The target is arabinose 5-phosphate isomerase KdsD from Gammaproteobacteria.

Target sequence: MLLRVSDLMHQGDRLPRVASGSPLRDALLEITRQGLGFTCVVDPDDRLVGVYTDGDLRRTLDQHADLSGLKVDDVMTAPGKRISPDTLAAEAVRIMEDNRITALAVVDDEGHPVGALHMHDLLASGVI

Starting minibinder sequence: MSENLTPEEKERLFIRRLAFALAEVIEEIAEELRAQGKEVTDEELEEVLNEAAEYVKEHFGQPEEAEKAMEEFKRRRQ

Predicted starting complex, target first:
């Protein structure tokens, strides 16, 4: 059973993303929109420059007394863990466990986000 | 809440619920301002976000109390 990330990933309209330079509130709205607790942050060429996650939100609240004027870039995880669509699903599990994360950006060879993978997708597929 | 979850998993679920609550408050305020014919400004939404965050920060490490504080914050703004 050799499932790949591309077999399981969220893509198209289900891929959460915000532009680099966006206000923190836009990242907050995006991490909730698809229920993934995660969004890609992309530059004007649609290349991944970071990710913003539930964990980053927790740290943002811990570390900032005043959230006014924060951009997602100020508080995101950069460059963020990313994987290829060709990555085996079992390897994605290992990456998530090793880094204590529940979601990963999936990028093509040029760094453009093409998908998002969540631990729930791995559970639903039977990989874990 | 599931009692089978590790402490780390419980914290992640709490943060997810917090994110949804904050998003809901932001959207509700934006809708209210538009209904009044007022312009929604980034500054106003950031002030609401800061107020909501202050209610939650007082209860970090106590997710049930933080959730209650957020629900009270939302109720008071209605």
């Amino acid at each position: 059973m050799l499932l790949r990330v591309s077999d399981l990933m969220h893509q198209g309209d289900r891929l959460p993303r915000v532009a680099s330079g966006s206000p923190l509130r836009d990242a907050l709205l995006e991490i909730t929109r698809q229920g993934l607790g995660f969004t890609c942050v992309v530059d004007p060429d649609d290349r991944l420059v970071g990710v913003y996650t539930d964990g980053d939100l927790r740290r943002t609240l811990d570390q900032h007394a005043d959230l006014s004027g924060l951009k997602v870039d100020d508080v995101m995880t950069a460059p963020g863990k990313r994987i290829s669509p060709d990555t085996l699903a079992a390897e994605a599990v290992r990456i998530m466990e090793d880094n204590r994360i529940t979601a990963l950006a999936v990028v093509d060879d040029e760094g453009h986000p093409v998908g998002a993978l969540h631990m729930h997708d791995l559970l639903a597929s039977g990989v874990i | 809440m599931s009692e089978n979850l590790t402490p780390e998993e419980k914290e992640r679920l709490f943060i997810r619920r917090l994110a949804f609550a904050l998003a809901e408050v932001i959207e509700e305020i934006a809708e209210e301002l538009r209904a009044q014919g007022k312009e929604v400004t980034d500054e106003e939404l950031e002030e609401v976000l800061n107020e909501a965050a202050e209610y939650v920060k007082e209860h970090f490490g106590q997710p049930e109390e933080a959730e209650k504080a957020m629900e009270e914050f939302k109720r008071r703004r209605q």

All structures and binding effects described here are computed predictions, and none has been measured.

## Candidate 1

The binder mutations are Ile15 to Arg, Arg16 to Lys, Glu46 to Val and Leu49 to Ile. Predicted binding trails that of the template, the best design so far, which here is the starting sequence. The candidate has no reliable pose. In the template, Ile15 lies against target Asp54 and Arg58, Arg16 pairs with Asp54, and residues 46 and 49 meet the target's 67–69 loop. Arginine at 15 may repel Arg58, but the four effects cannot be separated.

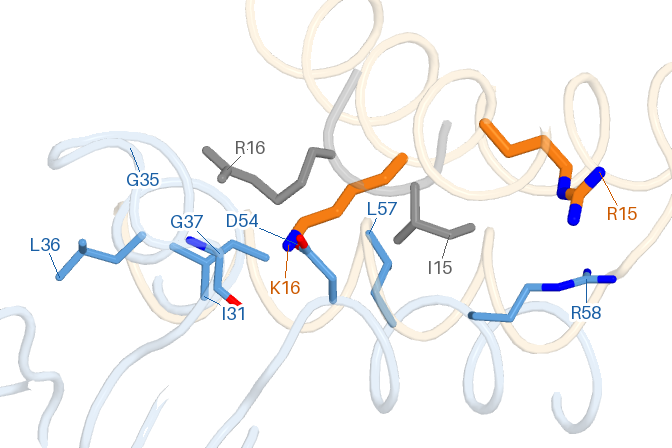
Ile15 to Arg and Arg16 to Lys, overlaid on the template pose near target Gly35, Asp54 and Arg58, with old side chains gray, new ones orange and target residues blue. In every panel, a dashed line is a polar contact in that particular model; only those that persist from model to model count as bonds in the text.

## Candidate 2

With Glu8 changed to Ile and Arg12 to Pro, the binder is predicted to hold the target more loosely, and its placement becomes uncertain. Isoleucine cannot keep the salt bridge from Glu8 to target Arg100. Proline replaces a side chain resting on target Thr102 and, lacking a backbone amide hydrogen, may distort the first helix.

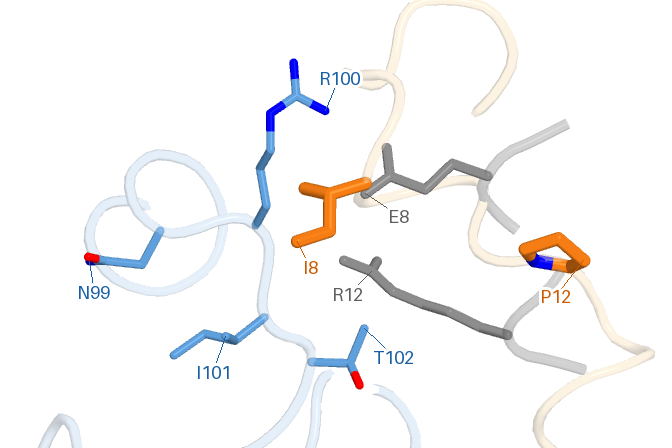
Glu8 to Ile and Arg12 to Pro, overlaid on the template pose near target Arg100 and Thr102.

## Candidate 3

With Arg12 to Tyr and Leu22 to Met in place, the binder is expected to bind worse. These positions contact target Thr102 and Leu28, respectively, in the template. A bulky ring or a more flexible chain might fit poorly there, but no dependable pose emerges to show it.

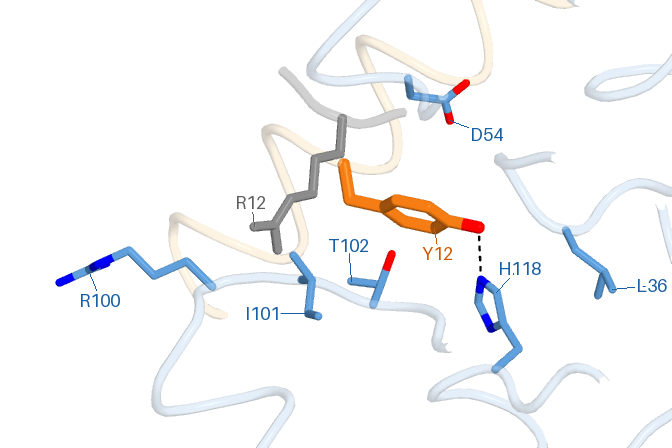
Arg12 to Tyr, with target Asp54, Arg100 and Thr102.

## Candidate 4

For Arg16 to Ser with Phe60 to Asp, predicted affinity is far lower than the template's, and the complex cannot be modelled with confidence. Serine is probably too short to replace Arg16 at target Asp54 and the Gly35 backbone. Aspartate puts a charge where the Phe60 ring covers target Arg58 and Leu61. Either could contribute.

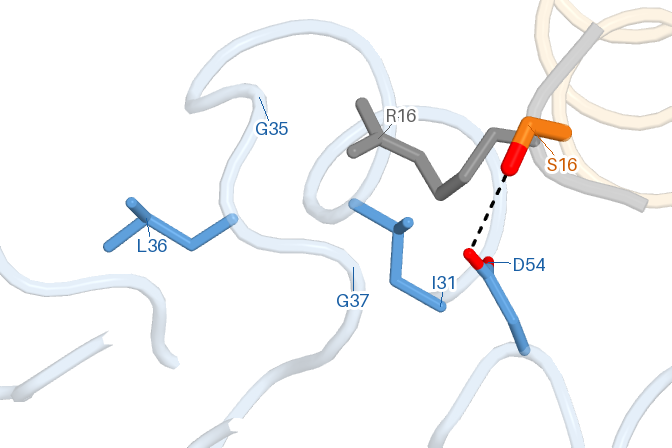
Arg16 to Ser, with target Gly35, Gly37 and Asp54.

## Candidate 5

Computed binding after Glu8 to Asp, Arg12 to Met, Phe20 to Asp and Ile26 to Val is about the same. Asp8 loses the bridge to target Arg100, Met12 shifts to target Asp54 and Gly55, Asp20 hydrogen-bonds to target Thr32, and Val26 settles against target Arg25. Binder Glu46 gains a bridge to Arg25, while Arg16 leaves target Gly35 and Gly37. Gains and losses may cancel, and the template is retained.

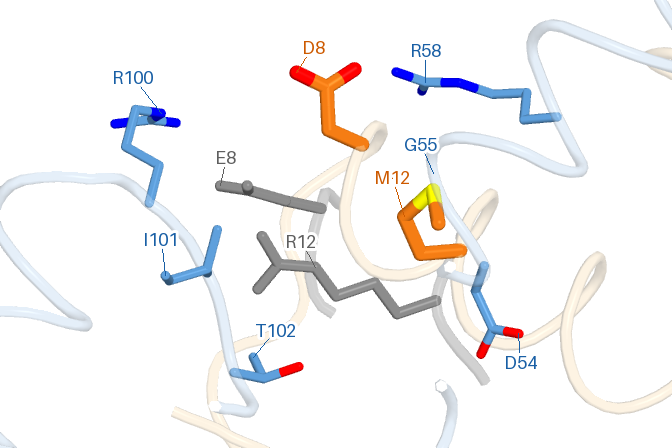
Arg12 to Met and Glu8 to Asp, with target Asp54, Gly55, Arg100 and Thr102.

## Candidate 6

Predicted binding by the Ala19 to Arg variant surpasses that of the template, and the mutation is carried forward. Alanine only grazes a patch formed by target Leu28, Ile31, Thr32, Asp54 and Leu57. Arginine lies along Ile31, Asp54 and Leu57, hydrogen-bonds to Thr32 and forms a salt bridge with Asp54. Its hydrocarbon stem and charged tip appear well matched to this partly hydrophobic, partly acidic surface. Binder Glu46 also gains a bridge to target Arg25. The improvement comes despite binder Arg12 leaving Thr102 and Arg16 leaving Gly35 and Gly37.

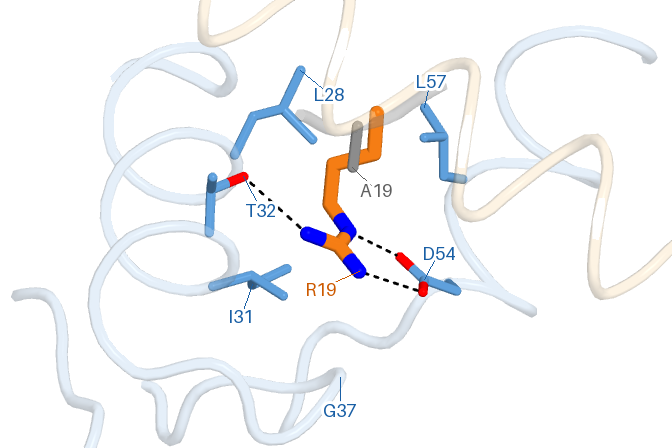
Ala19 to Arg, with target Ile31, Thr32, Asp54 and Leu57.

## Candidate 7

Once Arg19 is changed to Thr and Asn50 to Ser, the modelled binder holds the target more loosely. Threonine still touches target Ile31 and Leu57, but trades the Asp54 salt bridge for a hydrogen bond and loses the bond to Thr32. Ser50 remains well hydrogen-bonded to the target's 66–68 loop, although it no longer rests on Asp66. The loss of arginine's reach and charge is the likelier cause.

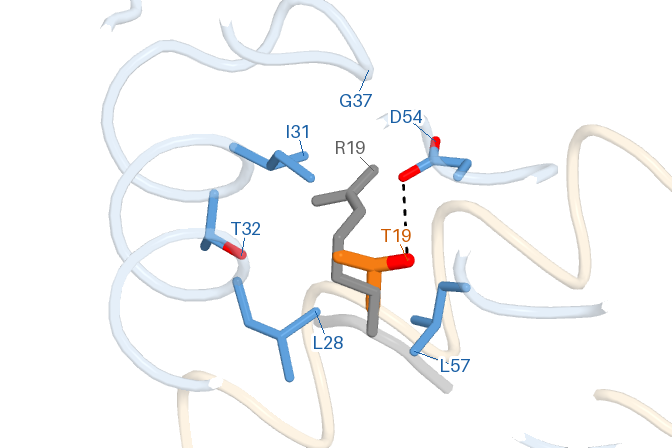
Arg19 to Thr, with target Ile31, Thr32, Asp54 and Leu57.

## Candidate 8

With Glu11 to Arg and Ala23 to Glu in place, the binder is expected to bind far worse, and no convincing pose is found. The first mutation turns a salt bridge with target Arg58 into a likely repulsion. The second puts a larger, charged group where alanine sits against target Thr32, possibly crowding the interface.

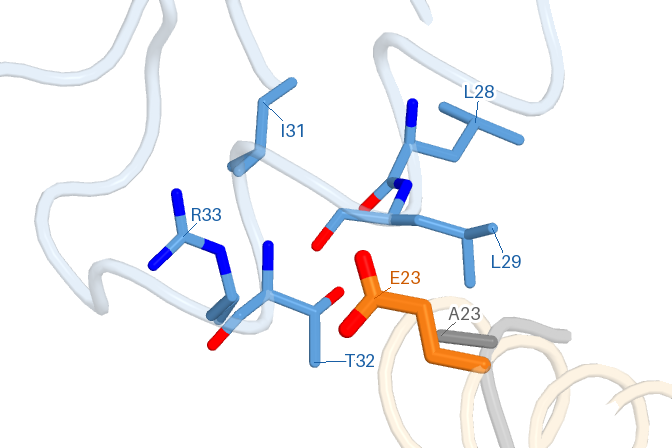
Ala23 to Glu, overlaid on the template pose near target Leu28, Leu29 and Thr32.

## Candidate 9

For Phe20 to Arg with Glu46 to Asp, predicted affinity is higher, and this candidate becomes the template. Arg20 largely gives up the ring's contact with target Thr32, against which binder Arg19 now lies, easing off Asp54 but keeping the salt bridge. Asp46 preserves both the bridge to target Arg25 and the hydrogen bond to the Gly69 backbone. A shorter acid may make these bonds at less cost in flexibility, though neither mutation is tested alone.

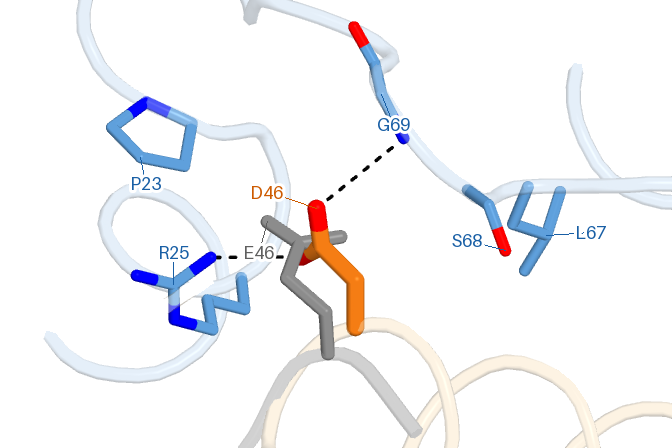
Glu46 to Asp, with target Arg25, Ser68 and Gly69.

## Candidate 10

Computed binding after Glu11 to Asp, Arg12 to Glu, Val25 to Leu and Glu47 to Lys is stronger, and all four are kept. Asp11 maintains the packing and salt bridge with target Arg58. Glu12 loses a marginal contact with target Thr102, and binder residues 25 and 47 make no lasting contact before or after. The contacts do not explain the gain.

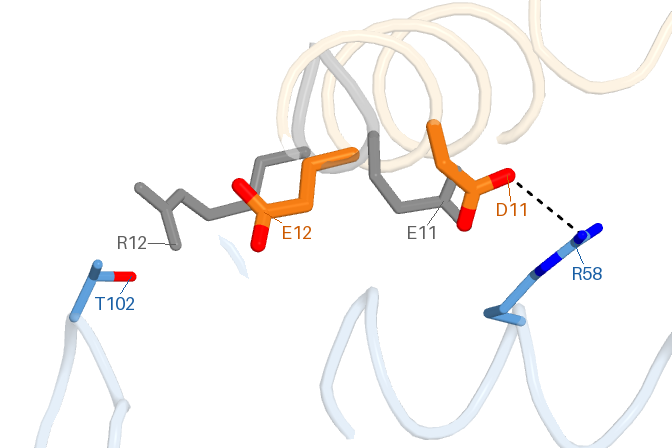
Glu11 to Asp and Arg12 to Glu, with target Arg58 and Thr102.

## Candidate 11

Predicted binding by the Asn4 to Gly variant resembles that of the template. This position lies in the binder's N-terminal loop, where neither residue engages the target, and the mutation is not kept.

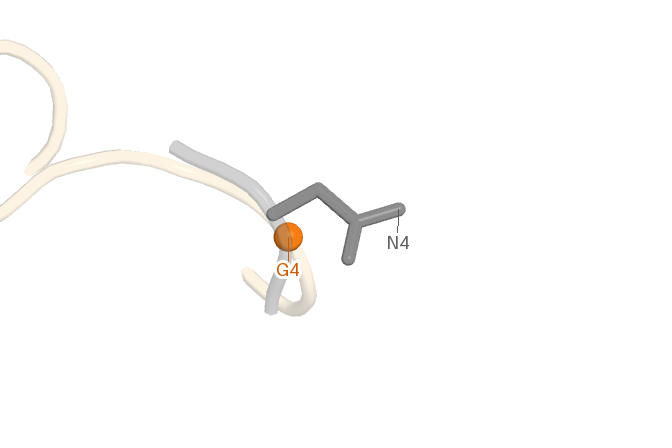
Asn4 to Gly, with no target residue near enough to draw.

## Candidate 12

With Leu45 changed to Phe and Asp46 to Asn, the binder is predicted to hold the target more loosely. Phe45 keeps contact with target Arg25 and, like binder Leu49, gains one with Leu24. Neutral Asn46, however, loses the Arg25 salt bridge and the Gly69 hydrogen bond, retaining only its contact with Ser68. The first helix also loses some packing on target Leu29, Leu57 and Arg58. The missing charge is a plausible cause, although the larger ring may also shift the binder.

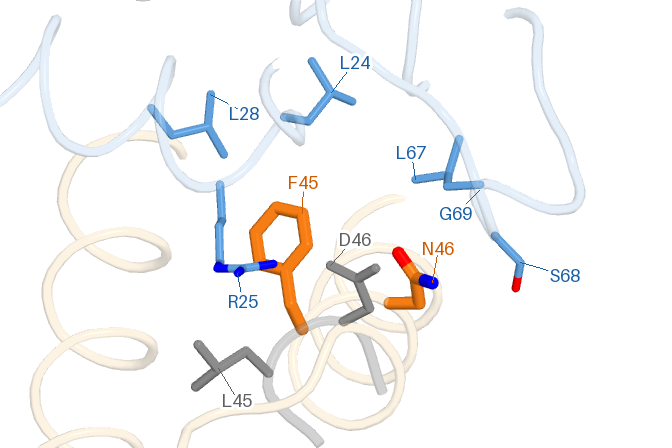
Asp46 to Asn and Leu45 to Phe, with target Leu24, Arg25, Ser68 and Gly69.

## Candidate 13

With Leu22 to Val and Lys57 to Phe in place, the binder is expected to bind worse. The shorter valine no longer reaches target Leu28. Phenylalanine cannot make the lysine's hydrogen bonds to the backbone of target Leu61 and His64, and only brushes the surface. Binder Asn50 gains hydrogen bonds to the target loop, but these apparently fail to compensate.

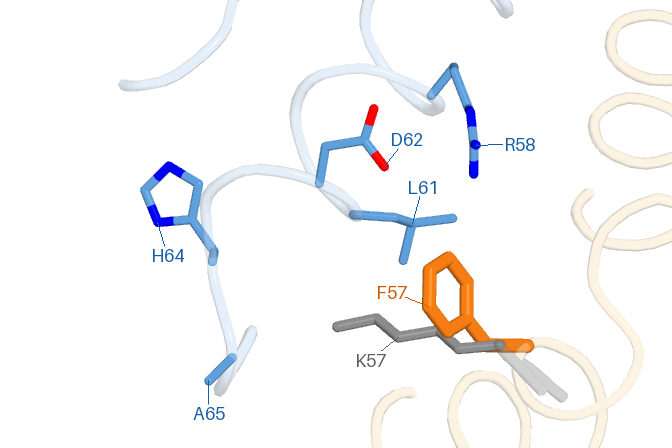
Lys57 to Phe, with target Leu61, Asp62 and His64.

## Candidate 14

For Ala53 to Val, predicted affinity is similar to the template's. Alanine scarcely reaches target Leu61 and Leu67, whereas valine makes a hydrophobic contact with Leu61. Binder Asn50 also gains contacts with target Leu67 and Ser68. These additions bring no clear benefit, and the template stands.

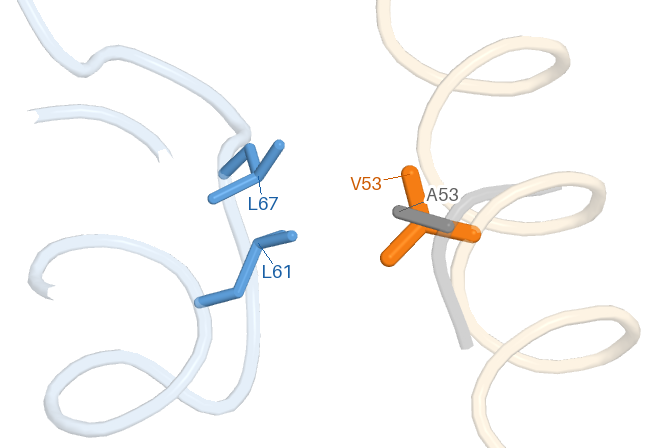
Ala53 to Val, with target Leu61 and Leu67.

## Candidate 15

Computed binding after Leu13 to Glu and Phe60 to Gly is stronger, and both are carried forward. Position 13 makes no stable target contact in either form, and Gly60 gives up the ring's packing on target Arg58 and Leu61. Binder Asn50 gains a hydrogen bond to target Asp66, while Asp11 loses packing on Arg58 and Lys57 loses its bond to His64. These contacts hardly account for the result. Glycine may relax the binder's loop, or glutamate may suit an exposed site better than leucine.

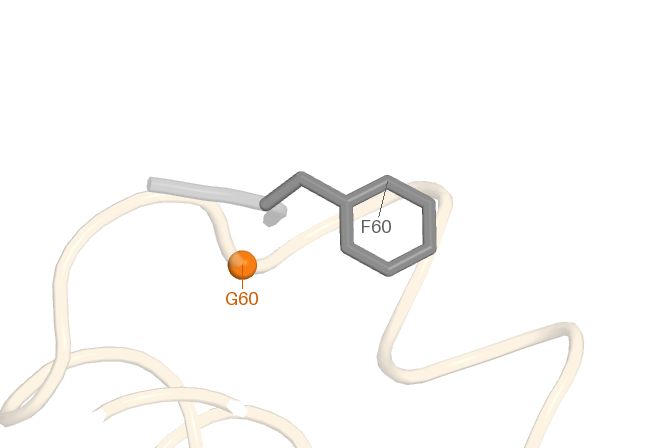
Phe60 to Gly, with the previous binder overlaid on the new pose and no target residue near enough to draw.

## Candidate 16

Predicted binding by the variant combining Met1 to Ser with Ala53 to Val resembles that of the template. Residue 1 stays clear of the target. Val53 again meets target Leu61, and binder Asn50 bonds to target Ser68, to little apparent effect. Neither mutation is kept.

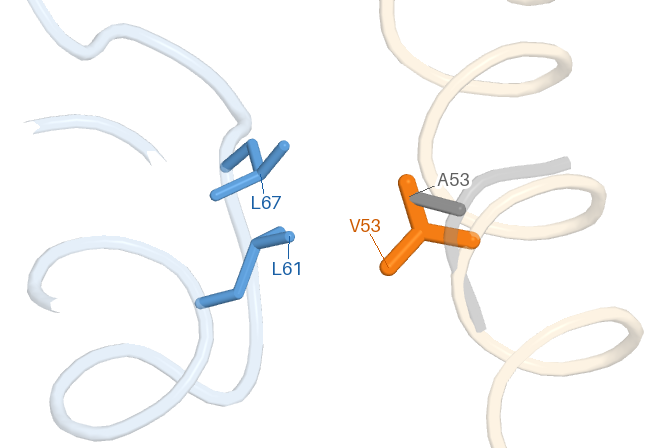
Ala53 to Val, beside target Leu61 and Leu67.

## Candidate 17

Once Arg19 is changed to Gly, Arg20 to Tyr, Leu22 to Ile and Leu49 to Tyr, the binder is predicted to hold the target far more loosely, with no trustworthy pose. Glycine removes the side chain that links target Leu28, Ile31, Thr32, Asp54 and Leu57, and may weaken the helix. This is probably a major cost, although Tyr49 could also crowd target Arg25. Residues 20 and 22 have only slight contacts to lose.

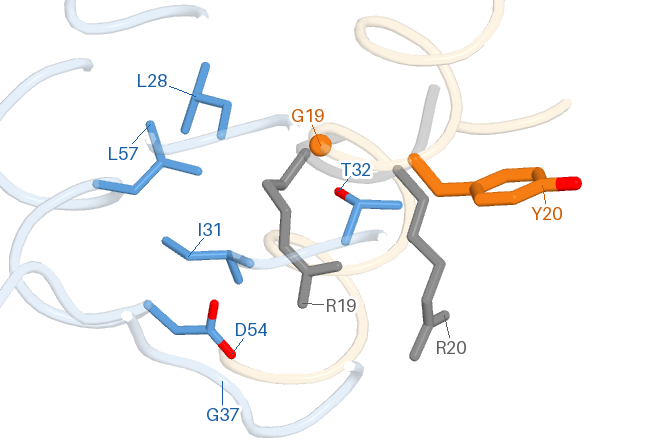
Arg19 to Gly and Arg20 to Tyr, with target Ile31, Thr32, Asp54 and Leu57.

## Candidate 18

With Ala53 to Val and Ala66 to Val in place, the binder is expected to bind better, and it becomes the template. Val53 rests on target Leu61 as binder Lys57 withdraws from it, and Asn50 bonds to target Ser68. Val66, in the binder's third helix, makes no sustained target contact. Since Val53 is neutral in candidates 14 and 16, the gain may come from Val66 or from the pair, perhaps through the binder's internal packing.

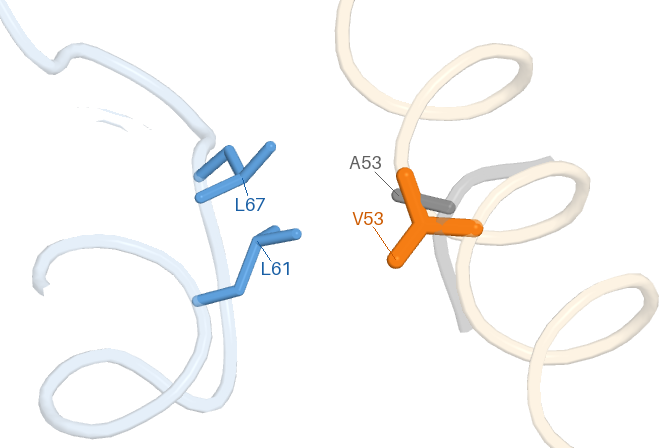
Ala53 to Val, near target Leu61 and Leu67.

## Candidate 19

For Ile15 to Glu, predicted affinity is far lower, and the binder no longer takes up a well-defined pose. Isoleucine packs against target Asp54, Leu57 and Arg58. Glutamate might pair with Arg58, but would also bury a charge beside Leu57 and the like-charged Asp54. This single mutation suggests that the site needs a nonpolar side chain, consistent with the loss in candidate 1, which places arginine here.

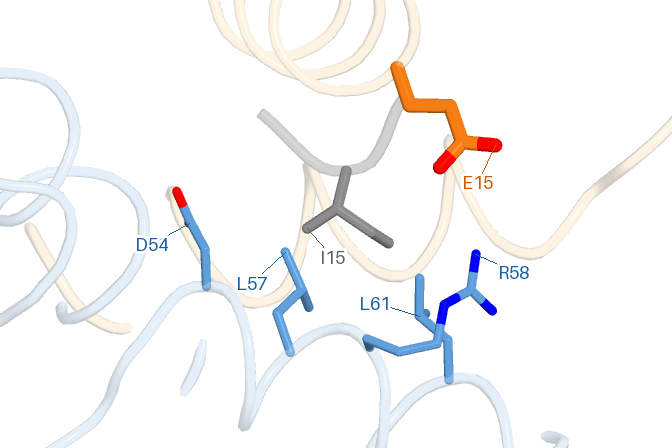
Ile15 to Glu, overlaid on the template pose near target Asp54, Leu57 and Arg58.

## What the predictions favor

The best design is candidate 18, which has a confidently modelled interface and is predicted to bind far better than the start. It accumulates the mutations of candidates 6, 9, 10, 15 and 18.

Final sequence: MSENLTPEEKDEEFIRRLRRALAELIEEIAEELRAQGKEVTDEELDKVLNEAVEYVKEHGGQPEEVEKAMEEFKRRRQ

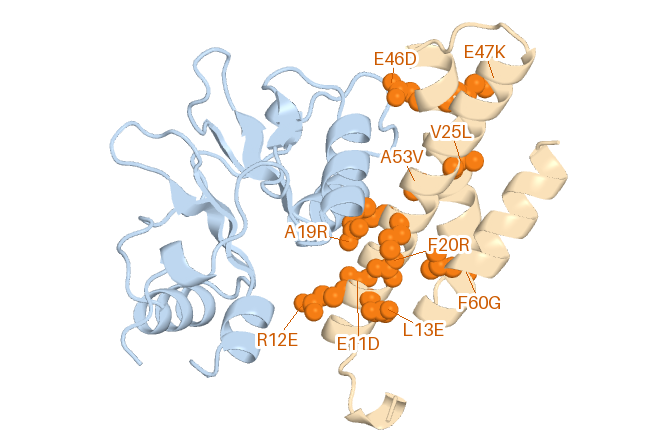
The final complex, with the target pale blue, the binder pale orange and side chains that differ from the start as orange spheres.

On the binder's first helix, the predictions favor hydrophobic Ile15 against target Asp54, Leu57 and Arg58, and long, basic Arg19 reaching across Leu28, Ile31 and Leu57 to bond with Thr32 and Asp54. Single mutations support both choices. An acid at binder position 11 pairs with target Arg58, small Ala23 fits against Leu29 and Thr32, and binder Ile26 and Glu27 extend the contact over Leu29.

On the second helix, the favored designs surround target Arg25 with the acids Asp42 and Asp46 and the aliphatic Leu45 and Leu49. Polar Asn50 hydrogen-bonds to the target's 66–68 loop, and Asp46 to the Gly69 backbone. Val53 covers target Leu61, with no clear benefit alone. The starting contacts with target Arg100 and Thr102, and those of binder Phe20 and Phe60, appear dispensable.

The predictions argue most directly against a charge at binder position 15. With less certainty, because these mutations come in groups, they also disfavor a short side chain at 19, a base at 11, a large acid at 23, loss of the acid at 46, proline in the first helix and replacement of Leu22.